Client: How does a binder hold a site that needs both hydrogen bonds and cover for greasy side chains? My target is an immunity protein 40 domain-containing protein from Pseudomonas, and I have a 76-residue minibinder.

Target: MTLADLQRLSVSQSELVLPYPHAITALQLLEATGAILMGWEGWLLYPDGRLGHSDMHQGTTDTSALSSSEAYSWAKASMTLSQNEHELQNETTDIKLLFCIVVNA

Starting binder: SPRRVVGTSMRFQANAKGLTVDVIVELRDEDGEVEVTTIDIVLHDDTIDVEVEGPDADSPAVRALVERQVDTLRAR

Modelled complex:
């Protein structure tokens, strides 16, 4: 699976906005390209197809203070924490948590 | 009657000082009343510091949430 494949799966044409399994794959591929990770922002996909931004799930990385591997490691951990809690809160709903990955190209 | 978690928000900041996790938890009782508890987790080096504030700080649901976060952070 390539970044181009992930871009086609993204709900955004300009950003990588992906569900948890694909979001983690995207982090791995982006790290390999040398992209500078700024953080991630949560989006919500409702069963009726509406998209919402979620101030409830987000992470930032200080790129001046962290190595690339540290930044990507923290993003993976924080996405995992958020996904786990989202699943517990939404066991009976079809609301998906998506991760908008923010890089400085 | 135990309260259940009905809303969770999580904000992460990663910098030279470590990882800070700010969690806001909404809990609902059987009567539909909602209370808010806040959890601040700071992972610095190998030390995890947790501060919990709010009327449900000692509830089993909040303790379980904190344990999940701590276990995940230690396993990374």
């Amino acid at each position: 699976m390539t970044l181009a494949d992930l871009q086609r799966l993204s709900v955004s044409q300009s950003e990588l906005v992906l569900p948890y399994p694909h979001a983690i794959t995207a982090l791995q591929l982006l790290e390999a390209t040398g992209a500078i990770l700024m953080g991630w922002e949560g989006w919500l996909l409702y069963p009726d197809g509406r998209l919402g931004h979620s101030d409830m799930h987000q992470g930032t990385t200080d790129t001046s203070a962290l190595s690339s591997s540290e930044a990507y490691s923290w993003a993976k951990a924080s996405m995992t924490l958020s996904q786990n809690e989202h699943e517990l809160q939404n066991e009976t709903t079809d609301i998906k948590l998506l991760f908008c990955i923010v890089v400085n190209a | 009657s135990p309260r259940r978690v009905v809303g969770t928000s999580m904000r992460f900041q990663a910098n030279a000082k470590g990882l800070t996790v700010d969690v806001i938890v909404e809990l609902r009782d059987e009567d539909g009343e909602v209370e808010v508890t806040t959890i601040d987790i700071v992972l610095h080096d190998d030390t995890i510091d947790v501060e919990v504030e709010g009327p449900d700080a000692d509830s089993p649901a909040v303790r379980a949430l904190v344990e999940r976060q701590v276990d995940t952070l230690r396993a990374r």

Consultant: The binder's first strand pairs with the target's backbone at Met56, Gln58, Thr60 and Asp62, while its side chains cover a target helix bearing Trp74, Leu81 and Glu85. Every structure and effect on binding here comes from a model's assessment of the predicted interface, not from measurement.

Client: What do Asn15→Met and Leu73→Gly do to the binder?

Consultant: This mutant ranks far lower than the start, which remains the current lead. Loop residue Asn15 originally rests against the target's Asp62, and helix residue Leu73 against its Leu81. The model cannot place the mutant reliably. Glycine removes a hydrophobic side chain and tends to loosen helices, a plausible cause, though either mutation could be responsible.

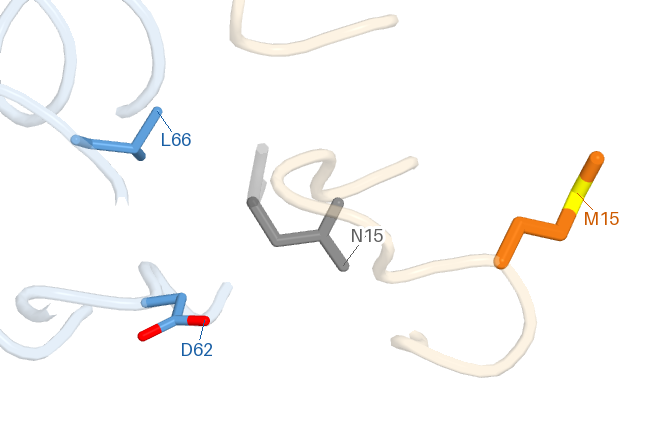
Asn15→Met is laid onto the earlier pose, with the old side chain gray, the new one orange, and target Asp62 and Leu66 blue. Here and below, any dashes link polar atoms that lie close in one sampled model; a bond that most other predictions lack is treated as absent in the text.

Client: How about Phe12→Met with Arg68→Asn?

Consultant: It ranks far worse, so the start stays. Phe12, on the pairing strand, sits against the target's Trp40, Ser78 and Leu81. Arg68, on the binder's helix, forms a salt bridge with target Glu85 and leans on Leu88. The mutant has no dependable pose. Short, neutral asparagine cannot form that bridge, but its effect is entangled with methionine's.

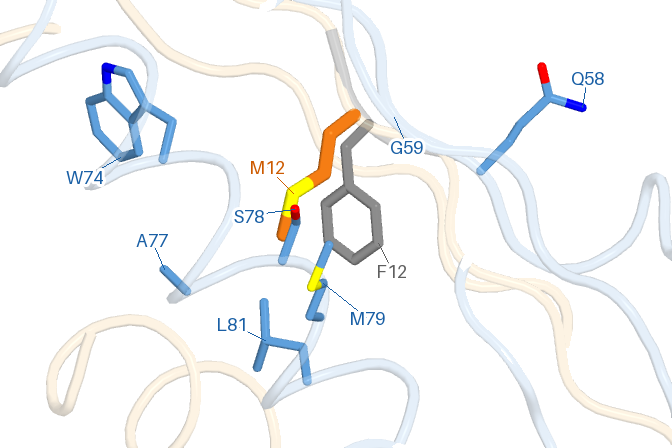
Phe12→Met is overlaid on the earlier pose near target Gln58, Trp74, Ser78 and Leu81.

Client: And Gln69→Trp?

Consultant: That ranks higher and becomes the current lead. From the binder's helix, both residues touch target Leu81 and Glu85 and hydrogen-bond to Glu85. Tryptophan probably suits this spot because it combines a hydrogen-bond donor with a broad nonpolar face. Elsewhere, binder Thr8 now meets Glu85, while binder Asn15 and Leu65 ease away from target Asp62 and Glu85, respectively.

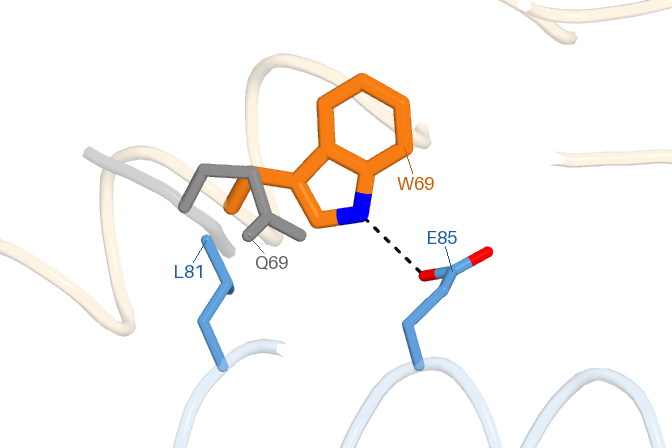
Gln69→Trp is shown with target Leu81 and Glu85.

Client: What happens with Arg68→Lys and Arg76→Val?

Consultant: By the model, this mutant is far less likely to bind than the current lead. Lysine keeps the charge but loses the bridge to target Glu85 and only grazes Leu88. Binder loop position 76 trades target Trp74 for Ala77 and Thr80, and binder Val21 picks up target Leu81. Arginine's reach may matter at either position.

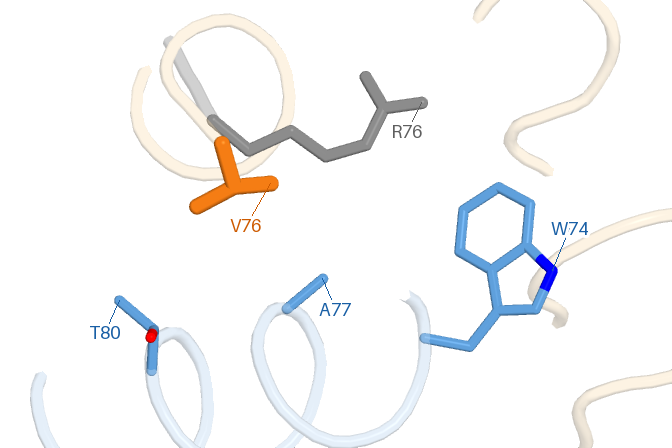
Arg76→Val appears beside target Trp74, Ala77 and Thr80.

Client: What about Ala16→Trp?

Consultant: It ranks far lower. This loop alanine skims the target's Ala65 and Leu66, and tryptophan skims only Ala65. The extra bulk finds no real purchase, although the contacts do not explain so large a drop.

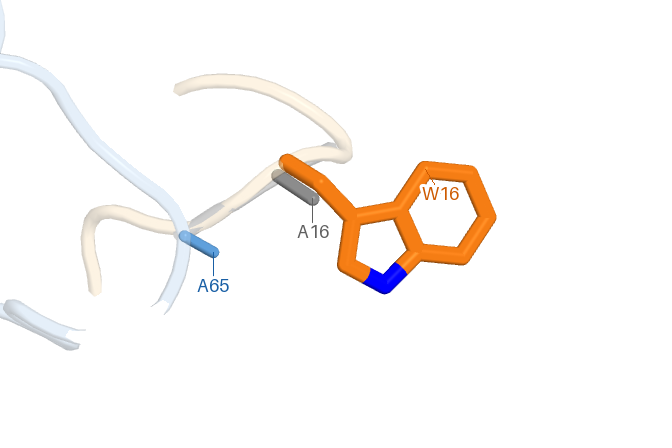
Ala16→Trp is shown near target Ala65.

Client: How do Thr8→Val and Gln13→His fare?

Consultant: Together they rank better, and both join Trp69 in the current lead. Both lie on the pairing strand. Valine replaces threonine's hydroxyl with a methyl, keeping contact with target Glu85 and adding Gln89. Histidine hydrogen-bonds to target Thr60, which glutamine hardly reaches. Either gain could contribute.

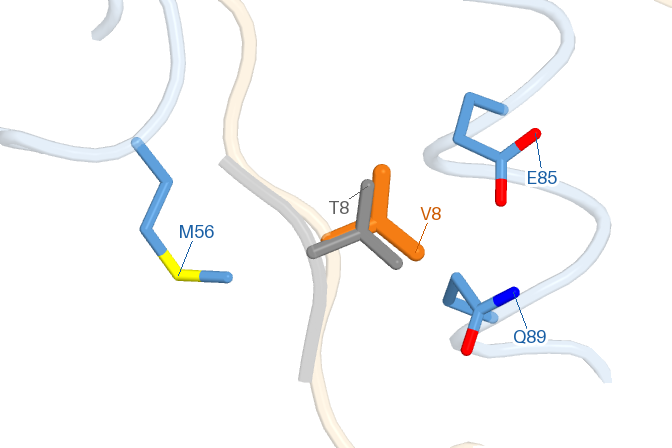
Thr8→Val is shown among target Met56, Glu85 and Gln89.

Client: And Val8→Thr with Ser9→Asn?

Consultant: The pair ranks worse, leaving the current lead in place. Threonine only brushes target Glu85 and Gln89, where valine sits snugly. Asparagine keeps serine's contact with target Met56 and adds a hydrogen bond to the backbone of Asp55. Losing valine's packing may outweigh that bond, or asparagine may carry its own cost.

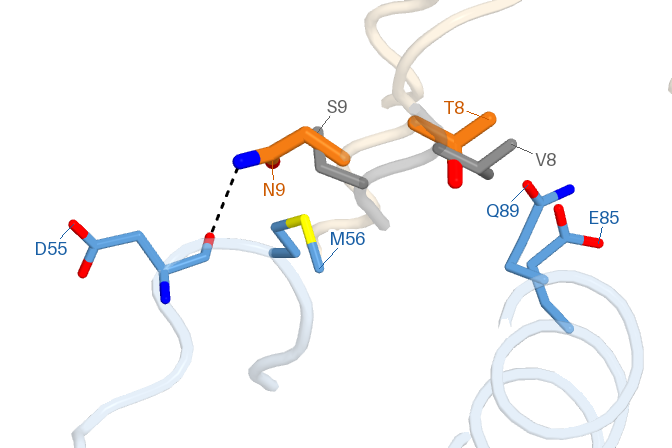
Val8→Thr and Ser9→Asn appear with target Asp55, Met56, Glu85 and Gln89.

Client: What does Trp69→Asn do?

Consultant: Binding becomes far less likely, by the model. Tryptophan covers target Leu81 and bonds to Glu85, whereas with asparagine no convincing arrangement emerges. Since glutamine makes those contacts too, I infer that asparagine is too short, and that tryptophan's larger surface adds to the benefit of reach.

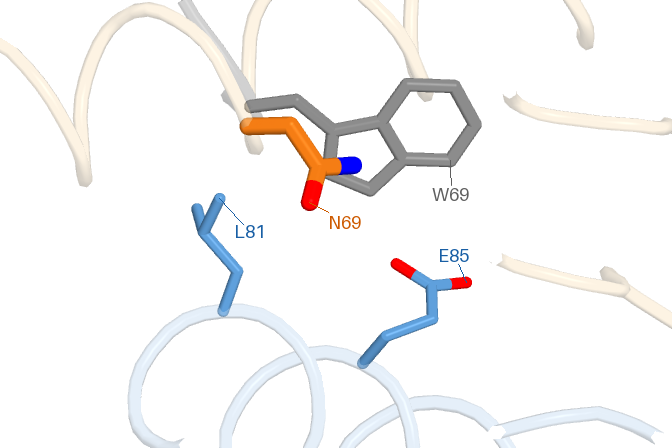
Trp69→Asn is shown beside target Leu81 and Glu85.

Client: How about Phe12→Leu and Trp69→Tyr?

Consultant: This mutant ranks lower. Leucine retains the strand pairing and the contacts with target Trp40, Ser78 and Leu81, while tyrosine still meets Leu81 and bonds to Glu85. Binder Leu19 and Val21 gain contacts on the target helix, but binder Arg76 leaves target Trp74. The smaller side chains may fill the space less well, though neither can be singled out.

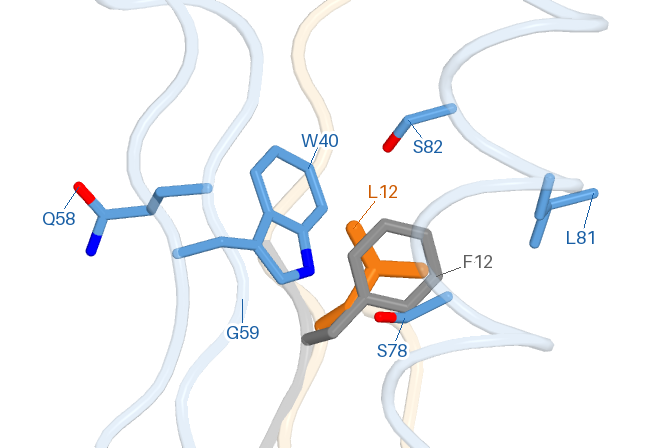
Phe12→Leu is shown amid target Trp40, Gln58, Ser78 and Leu81.

Client: And Met10→Leu?

Consultant: It ranks far worse. Both strand residues pair with the backbone of target Met56 and Gln58 and lie against Leu81 and Glu85, and binder Ala14 even gains contact with target Thr61. The contacts leave the result unexplained. Perhaps flexible, unbranched methionine fits where branched leucine is awkward.

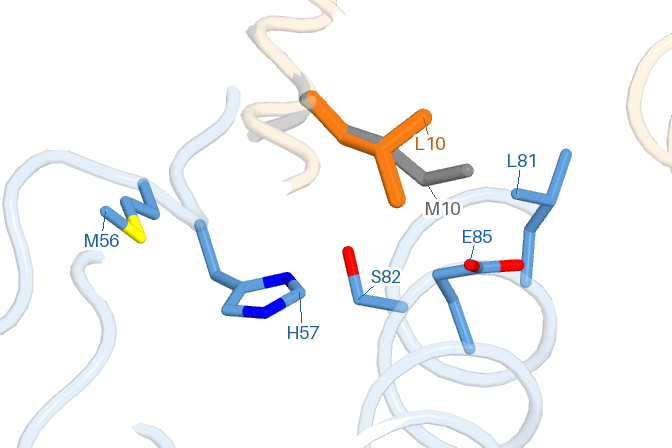
Met10→Leu appears with target Met56, His57, Leu81, Ser82 and Glu85.

Client: What comes of Ser9→Tyr with Asn15→Thr?

Consultant: That combination ranks far lower. Ser9 rests on target Met56, and Asn15 lightly touches target Asp62, Ala65 and Leu66, but neither replacement holds a lasting contact. The binder shifts: its Met10 loses the backbone bond to target Gln58, its Val8 leaves target Gln89, and its Leu43 leaves target Trp74. A bulky ring may upset the strand pairing, though threonine could also contribute.

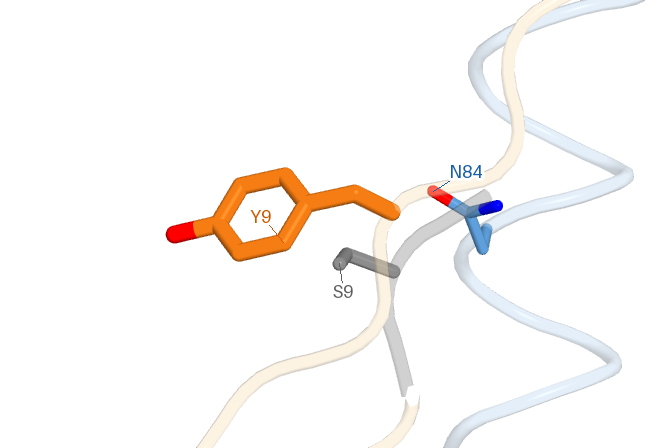
Ser9→Tyr is shown with target Asn84, the old binder laid onto the new pose.

Client: What about His13→Gln and Arg68→Lys?

Consultant: The model finds this mutant less likely to bind. Glutamine gives up the hydrogen bond to target Thr60. Lysine again loses the salt bridge to target Glu85, making only glancing contact with Asn84 and Leu88. Binder Ala14 gains target Thr61, apparently too little to offset those polar losses.

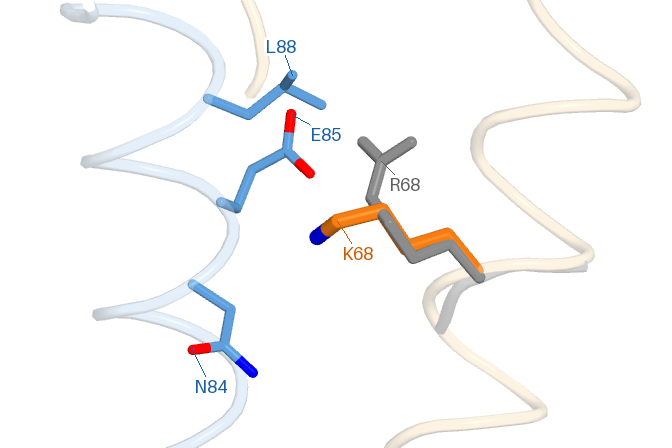
Arg68→Lys is shown near target Asn84, Glu85 and Leu88.

Client: And Leu73→Asp with Arg76→Lys?

Consultant: They rank far worse. In the current lead, Leu73 covers target Leu81 and Arg76 lies against target Trp74, while the mutant's placement is uncertain. Burying aspartate's charge against a leucine should be costly, which fits the earlier glycine mutant in suggesting that position 73 needs a hydrophobic side chain. Neither mutant isolates that position, however.

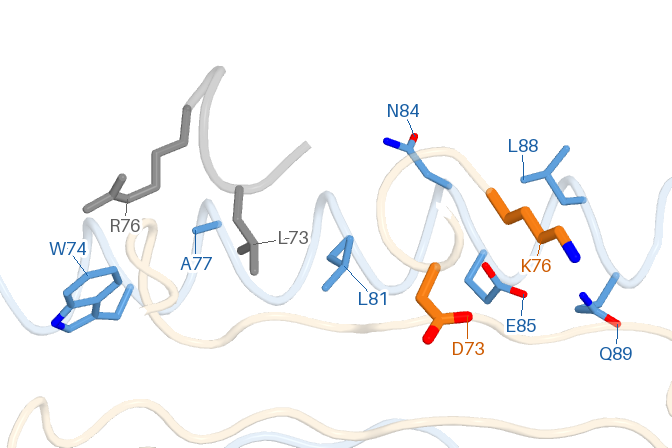
Leu73→Asp and Arg76→Lys are overlaid on the earlier pose near target Trp74, Ala77, Leu81 and Glu85.

Client: How do Ser9→Trp and Leu19→Ile compare?

Consultant: They rank far lower than the current lead. Tryptophan keeps serine's contact with target Met56 and adds Asp55. On the binder's second strand, isoleucine meets target Trp74 as leucine does. Binder Arg76 gains target Ala77, but binder Leu43 loses Trp74. Isoleucine's branching may disturb the packing around that ring, or position 9 may tolerate bulk poorly.

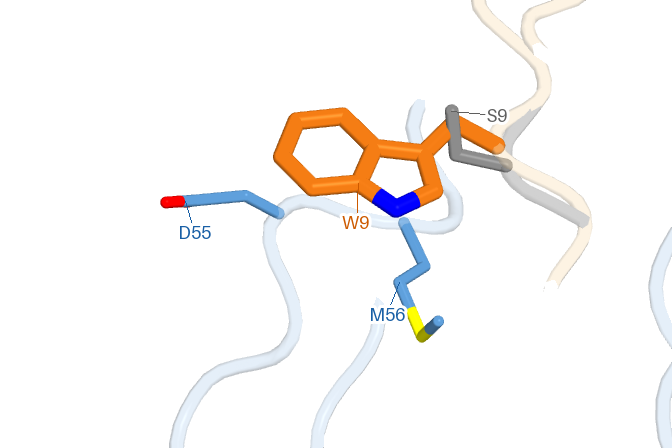
Ser9→Trp appears beside target Asp55 and Met56.

Client: What about Asn15→Thr with Thr38→Ile?

Consultant: This one is far less likely to bind, by the model, and has no trustworthy pose. Asn15 only skims the target around Asp62, and Thr38, on the binder's third strand, has no consistent target contact, so lost contacts explain little. An effect on the binder's loop shape or fold is possible.

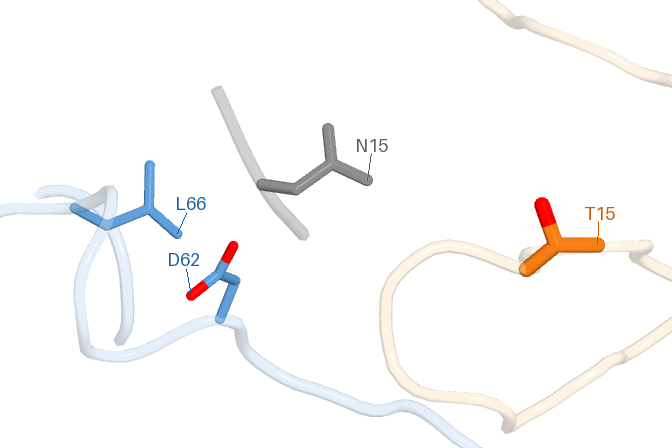
Asn15→Thr is laid onto the earlier pose beside target Asp62 and Leu66.

Client: And Arg11→Lys with Phe12→Gln?

Consultant: The mutant ranks higher and becomes the current lead. Lysine keeps arginine's contact with target Gln58 and adds a hydrogen bond to the Asp55 backbone. Glutamine gives up phenylalanine's packing against target Trp40 and Leu81, but preserves the strand pairing and bonds to the target's Ser78 backbone and to Ser82. Binder Met10, Leu19 and Val21 also gain target His57, Ser78 and Leu81, respectively. This seemingly greasy pocket offers polar partners that an amide may satisfy better than methionine or leucine can, though the credit cannot be divided between the mutations.

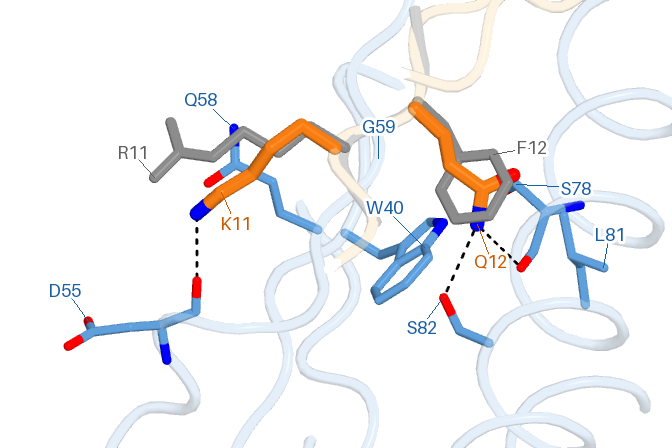
Arg11→Lys and Phe12→Gln are shown with target Trp40, Asp55, Gln58, Ser78, Leu81 and Ser82.

Client: Which design is best overall?

Consultant: The one carrying Thr8→Val, Arg11→Lys, Phe12→Gln, Gln13→His and Gln69→Trp. It ranks far higher than the start, and its interface is predicted with confidence.

Final binder: SPRRVVGVSMKQHANAKGLTVDVIVELRDEDGEVEVTTIDIVLHDDTIDVEVEGPDADSPAVRALVERWVDTLRAR

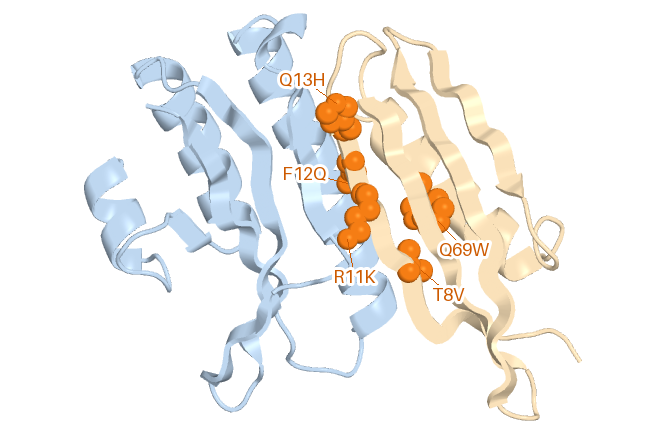
The whole final complex shows the target in pale blue and the binder in pale orange, with side chains that differ from the start as orange spheres.

Client: So what does this target want from a binder?

Consultant: The predictions favor a strand that pairs with the target's backbone through binder positions 10, 12 and 14. Along it they prefer methionine to leucine at 10 and, judging from paired mutations, valine at 8, a small serine at 9, and hydrogen-bonding lysine, glutamine and histidine at 11, 12 and 13.

Against the target helix, the clearest preference is tryptophan at binder position 69, covering target Leu81 while bonding to Glu85. Binder Val21, Thr72 and Leu73 also surround Leu81, and binder Leu19, Leu43 and Arg76 enclose target Trp74. Arginine appears preferable at 68, although in the final model it lies against target Leu88 without the earlier salt bridge.

The predictions argue against a short side chain at 69 and tryptophan at 16. Less directly, they discourage bulky rings at 9, threonine at 15, and glycine or a negative charge at 73.